An antibody Fv against a core-binding domain from Rhodospirillales

The target was a core-binding (CB) domain-containing protein from Rhodospirillales, and the sequence used may represent just one domain of it. The site joined a long loop to neighbouring helices and was rich in basic side chains.

Target sequence: MLKNFENWLLEQNYSASTSADYSGRIERLCRNEQFTLSHLVENITSILPQYETTGEKSSYGKRSHTSVRQALRHFKMFLASEKLA

Starting Fv: VH: EVQLVESGGGLVQPGGSLRLSCAASGYTFSDVFMNWVRQAPGKGLEWVGDIYAANGKKNYNQNFKDRFTISRDKSKNTAYLQMNSLRAEDTAVYYCARDGTTEYQTVPFAYWGQGTLVTVSS VL: DIQMTQSPSSLSASVGDRVTITCRASESVTDFFDKYLNWFQQKPGKAPKLLIYSASSLQSGVPSRFSGSGSGTDFTLTISSLQPEDFATYYCHQDKGNIDAFGQGTKVEIK

Antibody residues carry H: or L: for the heavy or light chain, and target residues have no prefix. Numbering is sequential along each chain and follows no antibody scheme. All structures and binding effects here were computed and would need experiments to confirm them.

In the starting model, the loop presented Lys62 and Arg63 to an acidic cluster formed by H:Asp50, H:Asp99, L:Asp95 and L:Asp100. H:Phe33 and H:Tyr52 lay against Ser59 and His65, while H:Asn55 hydrogen-bonded to the Glu56 backbone. On the helices, H:Asp31 paired with Arg69, L:Asp31 with Arg28 and L:Asp34 with Arg25. This design served as the first lead, and each variant was built on and compared with the current lead.

1. H:Asn55Val/L:Asp95Asn was predicted to weaken binding. Valine rested against Thr54 but could not reproduce the asparagine's hydrogen bond to the Glu56 backbone. L:Asn95 still lay against Arg63, though without a charge it formed no salt bridge. H:Asp50 picked up Arg63, while L:Asp34 lost Arg25. Either mutation could have been responsible, since each removed a polar interaction.

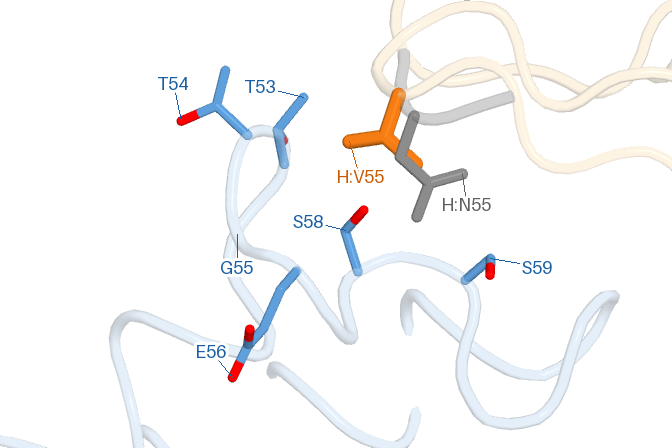
H:Asn55Val beside the Thr53 to Ser59 loop, with the old side chain in gray, the new one in orange and target residues in blue. Dashes in these pictures mark polar contacts in a single prediction; the discussion ignores those that don't recur across predictions.

2. H:Asn35Ser/H:Asp50Gly/H:Ala54Leu/L:Phe33Tyr was predicted to bind much more weakly, and no reliable complex emerged. In the lead, H:Asn35 hydrogen-bonded to Arg63 and H:Asp50 paired with Lys62. H:Ala54 only grazed Thr53, and L:Phe33 covered Ser17, Ala20 and Asp21. Shortening the partners of both basic loop residues was a plausible cause, but the bulkier leucine and tyrosine could not be excluded.

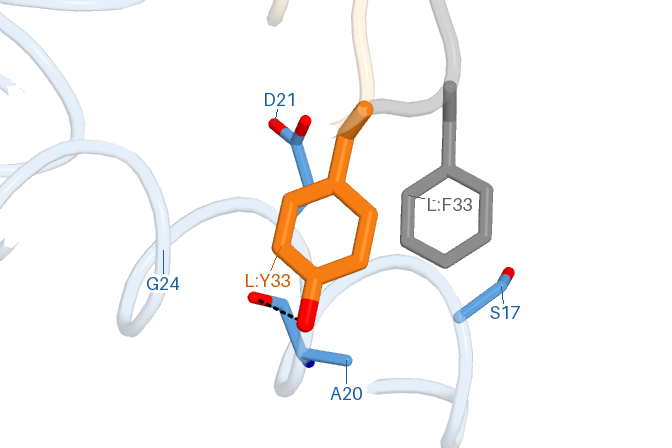
L:Phe33Tyr with Ser17, Ala20, Asp21 and Gly24.

3. H:Phe33Glu/L:Asp100Ser was predicted to be damaging. The variant could not be placed with confidence, so only the old contacts offered clues. The phenyl ring had lain against Ser59, Lys62 and His65, and L:Asp100 had bridged Lys62 and Arg63. Although glutamate brought a negative charge to a basic region, it evidently did not make up for the combined loss of the ring and the aspartate.

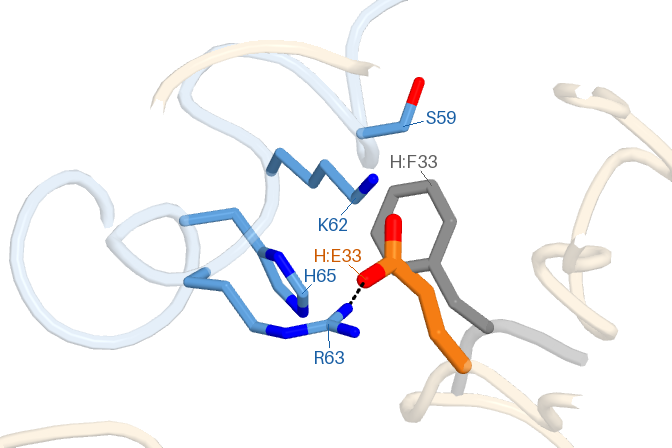
H:Phe33Glu with Ser59, Lys62, Arg63 and His65.

4. With L:Asp31Arg/L:Ile99Val, the Fv was predicted to bind more weakly. The salt bridge to Arg28 gave way to two positively charged side chains in close contact. Valine, like isoleucine, merely brushed Lys62. Charge repulsion was therefore the likelier explanation, although the mutations were not tested separately.

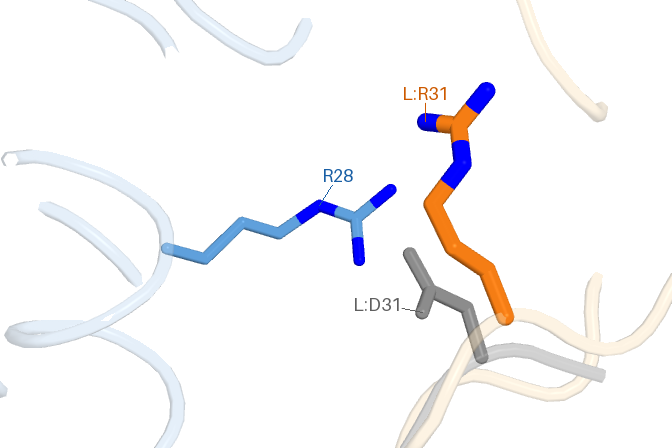
L:Asp31Arg next to Arg28.

5. H:Asn55Ser/H:Tyr104Phe/L:Asp31Arg/L:Phe33Gly was predicted to weaken binding and yielded no trustworthy binding geometry. It repeated the charge reversal beside Arg28, shortened the residue that bonded to Glu56, and deleted the ring covering Ser17, Ala20 and Asp21. H:Tyr104 had scarcely reached Ser67, so its hydroxyl seemed the least likely to be missed.

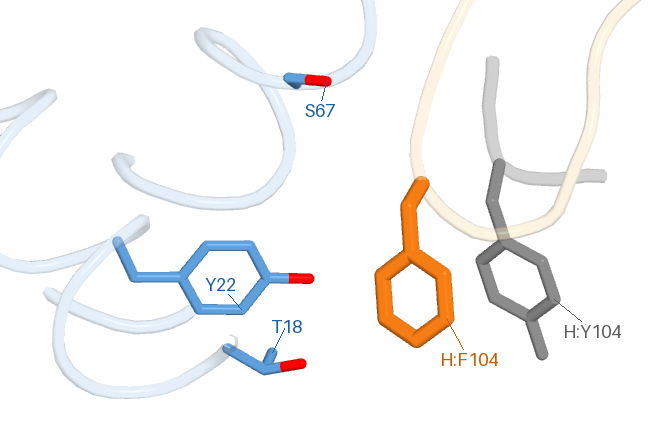
H:Tyr104Phe with Thr18, Tyr22 and Ser67.

6. H:Phe33Gln/H:Pro108Asp was predicted to be severely damaging, with the position of the Fv left uncertain. Glutamine replaced the flat surface against Ser59, Lys62 and His65 with a flexible polar one. Aspartate might in principle have paired with Arg63, but the proline already lay against that arginine and may have helped shape CDR-H3. Extra acidity was again insufficient when nonpolar contacts were given up.

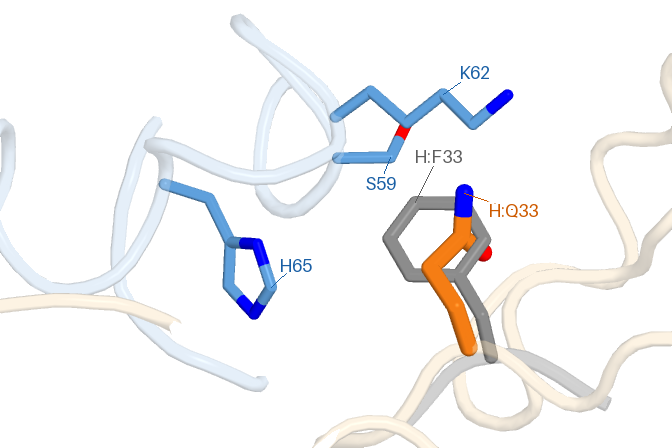
H:Phe33Gln with Ser59, Lys62 and His65.

7. H:Tyr52Phe/H:Tyr104Asp was predicted to bind more tightly and became the current lead. Phenylalanine kept the contacts with Ser58, Ser59 and His65, suggesting that the ring mattered more than the hydroxyl. H:Asp104 lay lightly against Thr66, Ser67 and Gln70 and may have suited the generally positive surface. Elsewhere, L:Phe33 reached Arg25 and Arg28, L:Asp34 switched from Arg25 to Arg63, and H:Asp31 lost a hydrogen bond to His65. The gain could not be assigned to either mutation alone.

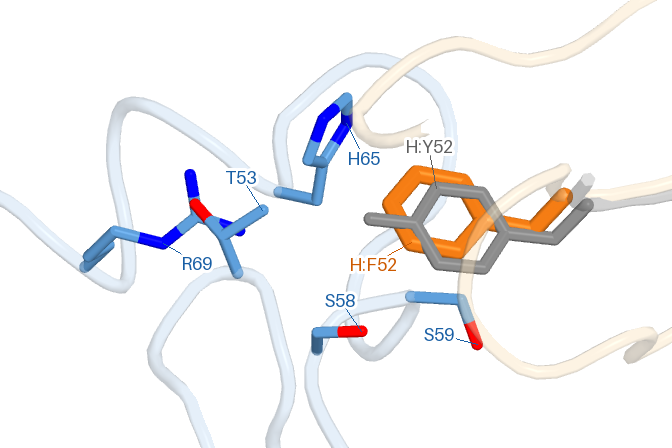
H:Tyr52Phe with Ser58, Ser59, His65 and Arg69.

8. For H:Asp31His/L:Ser54Trp, the prediction was weaker binding. Histidine stayed against Thr53 and hydrogen-bonded to its backbone, but the salt bridge with Arg69 disappeared. Tryptophan exchanged the serine's hydrogen bond to Arg63 for packing against Arg63 and Ser64. H:Asn35 and H:Asp99 engaged Arg63, while L:Phe33 left Gly24, Arg25 and Arg28. The new contacts apparently did not repay the losses, among which the Arg69 pairing was a reasonable suspect.

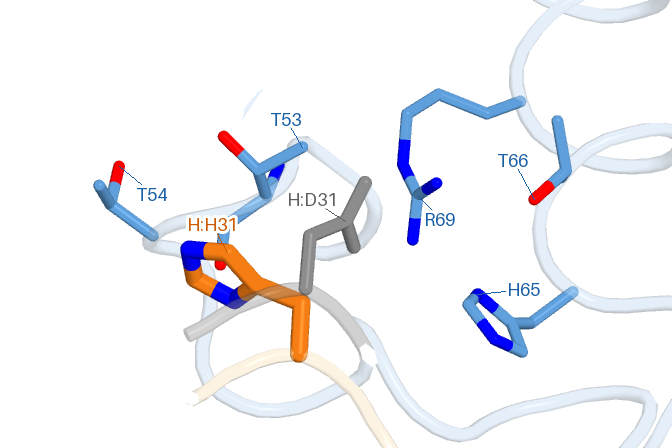
H:Asp31His with Thr53, His65 and Arg69.

9. H:Phe33Leu/H:Phe52Tyr/H:Thr106Ser/L:Asp100Pro was predicted to weaken binding greatly, and no dependable model of the complex was obtained. Leucine removed the aromatic face against Ser59 and Lys62, serine lacked the methyl group of a threonine that had contacted Arg63, and proline removed a charged partner of Lys62. The restored tyrosine had been compatible with the starting complex, so the other changes probably accounted for more of the damage.

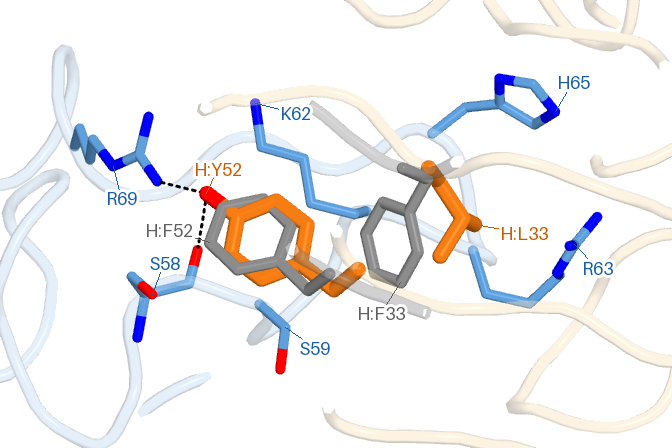
H:Phe52Tyr and H:Phe33Leu with Ser58, Ser59, Lys62, Arg63 and His65.

10. H:Phe33Tyr/H:Asn55Thr was predicted to bind far more weakly, despite its conservative appearance. Tyrosine kept Lys62 but lost Ser59. Threonine only skimmed the loop, making neither of the asparagine's hydrogen bonds, to the Glu56 backbone or to Ser59. Around Arg63, H:Asn35 and H:Asp99 gained contacts as L:Asp34, L:Tyr36 and L:Ser54 lost theirs. Both mutations appeared to loosen the hold on the same stretch of loop.

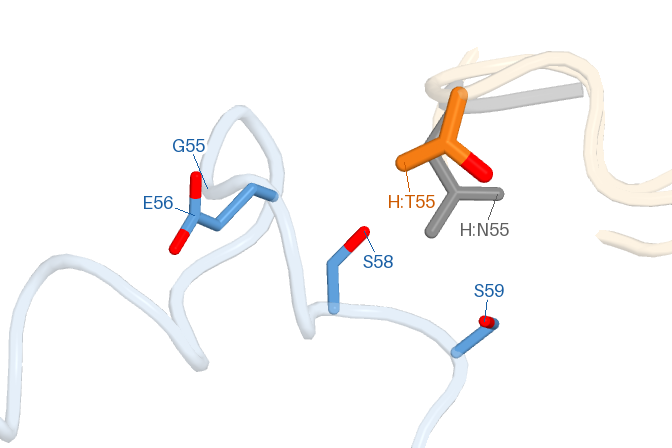
H:Asn55Thr with Gly55, Glu56, Ser58 and Ser59.

11. H:Lys58Thr/H:Thr106Val/L:Asp31Glu/L:Phe32Gly was predicted to strengthen binding, and the whole set was carried forward as the current lead. Valine gave up a hydrogen bond to the Arg63 backbone but still lay against that residue. The longer L:Glu31 rested on Arg28, which the aspartate had by then hardly reached. Glycine surrendered the ring's contact with Ala20. Neither residue at H:58 touched the target consistently, though removing a lysine may have suited a basic site. H:Lys57 gained a hydrogen bond to the Glu56 backbone, and H:Asn35 and H:Asp99 engaged Arg63, while L:Phe33 withdrew from Gly24, Arg25 and Arg28. These mixed changes did not single out a cause.

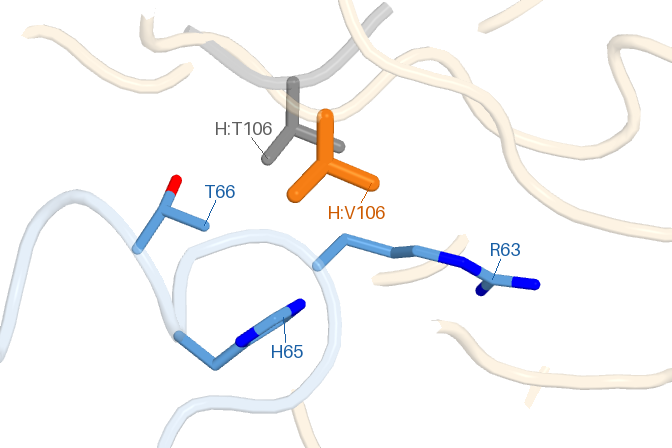
H:Thr106Val with Arg63, His65 and Thr66.

12. H:Phe33Tyr/H:Asn55Thr/L:Phe33Gly/L:Ile99Thr was predicted to be highly damaging. As in variant 10, the heavy-chain pair lost the ring contact with Ser59 and the asparagine's hydrogen bonds, and now H:Lys57 also released Glu56. Glycine left Ser17 and Asp21 without their aromatic partner, whereas L:99 remained at the fringe of Lys62. Since the heavy-chain pair had already been very costly alone, little could be concluded about the light-chain mutations.

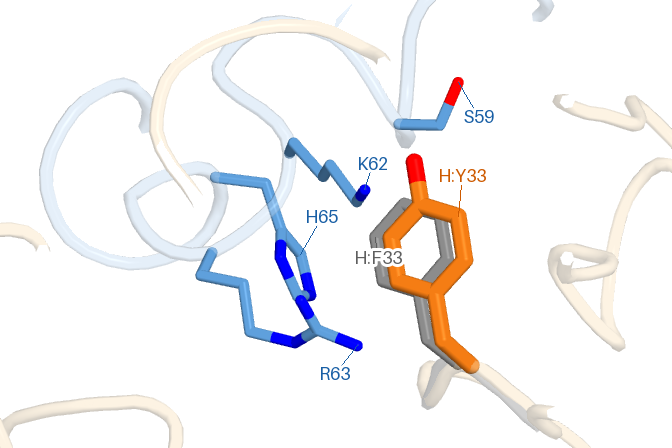
H:Phe33Tyr with Ser59, Lys62, Arg63 and His65.

13. H:Phe33Tyr/H:Phe52His was predicted to weaken binding sharply. Tyrosine once more lost Ser59, and the smaller, more polar histidine kept Ser59 but lost Ser58 and His65. H:Asn55 and H:Lys57, though unchanged, both let go of the Glu56 backbone. The two phenyl rings may thus have helped position the loop for its hydrogen bonds. Relief of an unfavourable approach between L:Asp34 and Asp21 did not compensate.

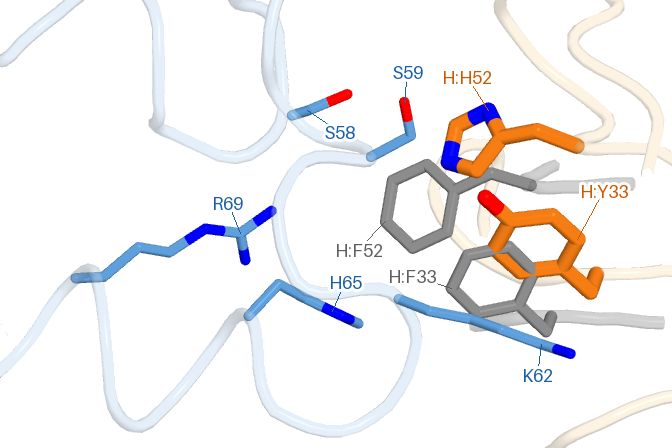
H:Phe52His and H:Phe33Tyr with Ser58, Ser59, Lys62 and His65.

14. H:Asp31Ser/H:Asp50Asn/L:Gly32Tyr/L:Asn98His was predicted to bind much more weakly and gave no convincing docked arrangement. It neutralized the partners of Arg69 and Lys62, put a large ring back near Arg28, and altered a residue that made a backbone hydrogen bond to Lys62. Lost charge complementarity was the simplest reading, consistent with variants 2 and 8, which had each removed one of these aspartates.

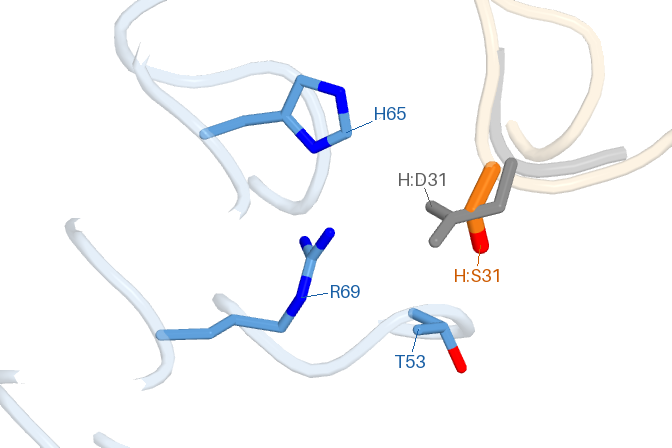
H:Asp31Ser with Thr53, His65 and Arg69.

15. A large loss of binding strength was predicted for H:Phe52Gln/H:Asn55Gln. H:Gln52 hydrogen-bonded to Ser58 and still touched Ser59, but no longer reached His65. H:Gln55 bonded to the Gly55 backbone in place of Glu56 and Ser59, and H:Lys57 also lost Glu56. New hydrogen bonds apparently could not replace the fit provided by the ring and the shorter amide.

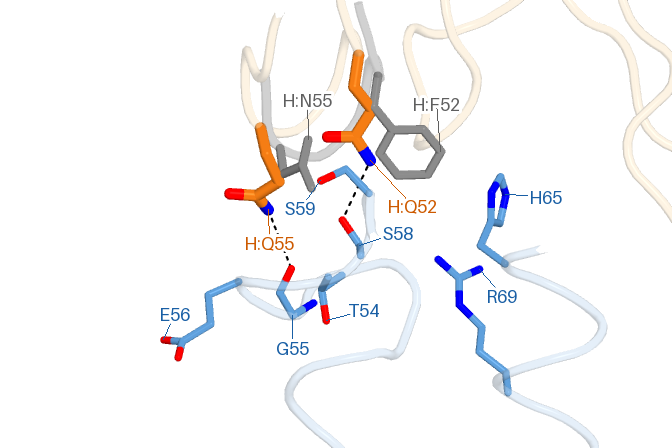
H:Asn55Gln and H:Phe52Gln with Gly55, Glu56, Ser58, Ser59 and His65.

16. L:Asp34Gly/L:Asn98Gln was predicted to weaken binding. Glycine removed the like-charge approach to Asp21 but also the salt bridge with Arg25, which took a hydrogen bond from L:Tyr36 instead. Glutamine preserved the backbone hydrogen bond to Lys62, while H:Lys57 lost its bond to Glu56. The aspartate's attraction may have outweighed its repulsion, though added flexibility from glycine or the longer glutamine could also have contributed.

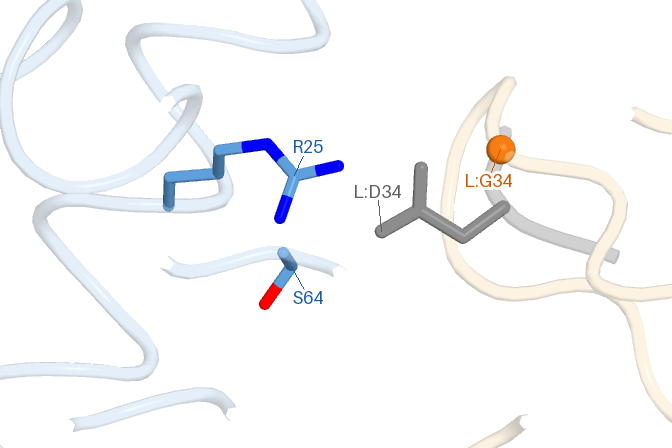
L:Asp34Gly with Arg25 and Ser64.

The best design overall was variant 11, which combined H:Tyr52Phe/H:Tyr104Asp with H:Lys58Thr/H:Thr106Val/L:Asp31Glu/L:Phe32Gly. It was predicted to bind far more tightly than the starting Fv, with moderate confidence in the modelled interface.

Final Fv: VH: EVQLVESGGGLVQPGGSLRLSCAASGYTFSDVFMNWVRQAPGKGLEWVGDIFAANGKTNYNQNFKDRFTISRDKSKNTAYLQMNSLRAEDTAVYYCARDGTTEDQVVPFAYWGQGTLVTVSS VL: DIQMTQSPSSLSASVGDRVTITCRASESVTEGFDKYLNWFQQKPGKAPKLLIYSASSLQSGVPSRFSGSGSGTDFTLTISSLQPEDFATYYCHQDKGNIDAFGQGTKVEIK

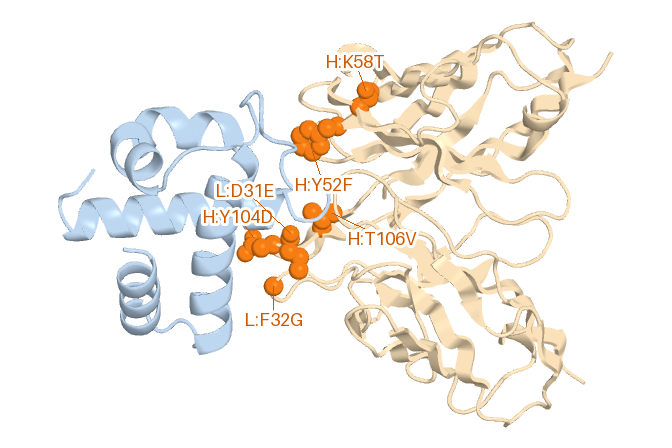
The final complex, with the target in pale blue, the Fv in pale orange and side chains that differ from the start as orange spheres.

Although no mutation was tested alone, the predictions favoured a binder that surrounded Lys62 and Arg63 with both negative charge and nonpolar surface. Aspartates at H:50, H:99, L:95 and L:100 supplied the charge, H:Asn35 added a hydrogen bond, and H:Val106, H:Pro108 and H:Phe109 lay against Arg63. The stretch from Glu56 to His65 was best served by phenylalanines at H:33 and H:52 and asparagine at H:55. On the helices, the models favoured acids at H:31, L:31 and L:34, facing Arg69, Arg28 and Arg25, with L:Phe33 over Ser17 and Asp21. There was room for change at the margins, at H:58, H:104 and L:32. The predictions argued against placing a positive charge beside Arg28, removing the acidic partners, or replacing H:Phe33 or H:Asn55, even with close chemical relatives.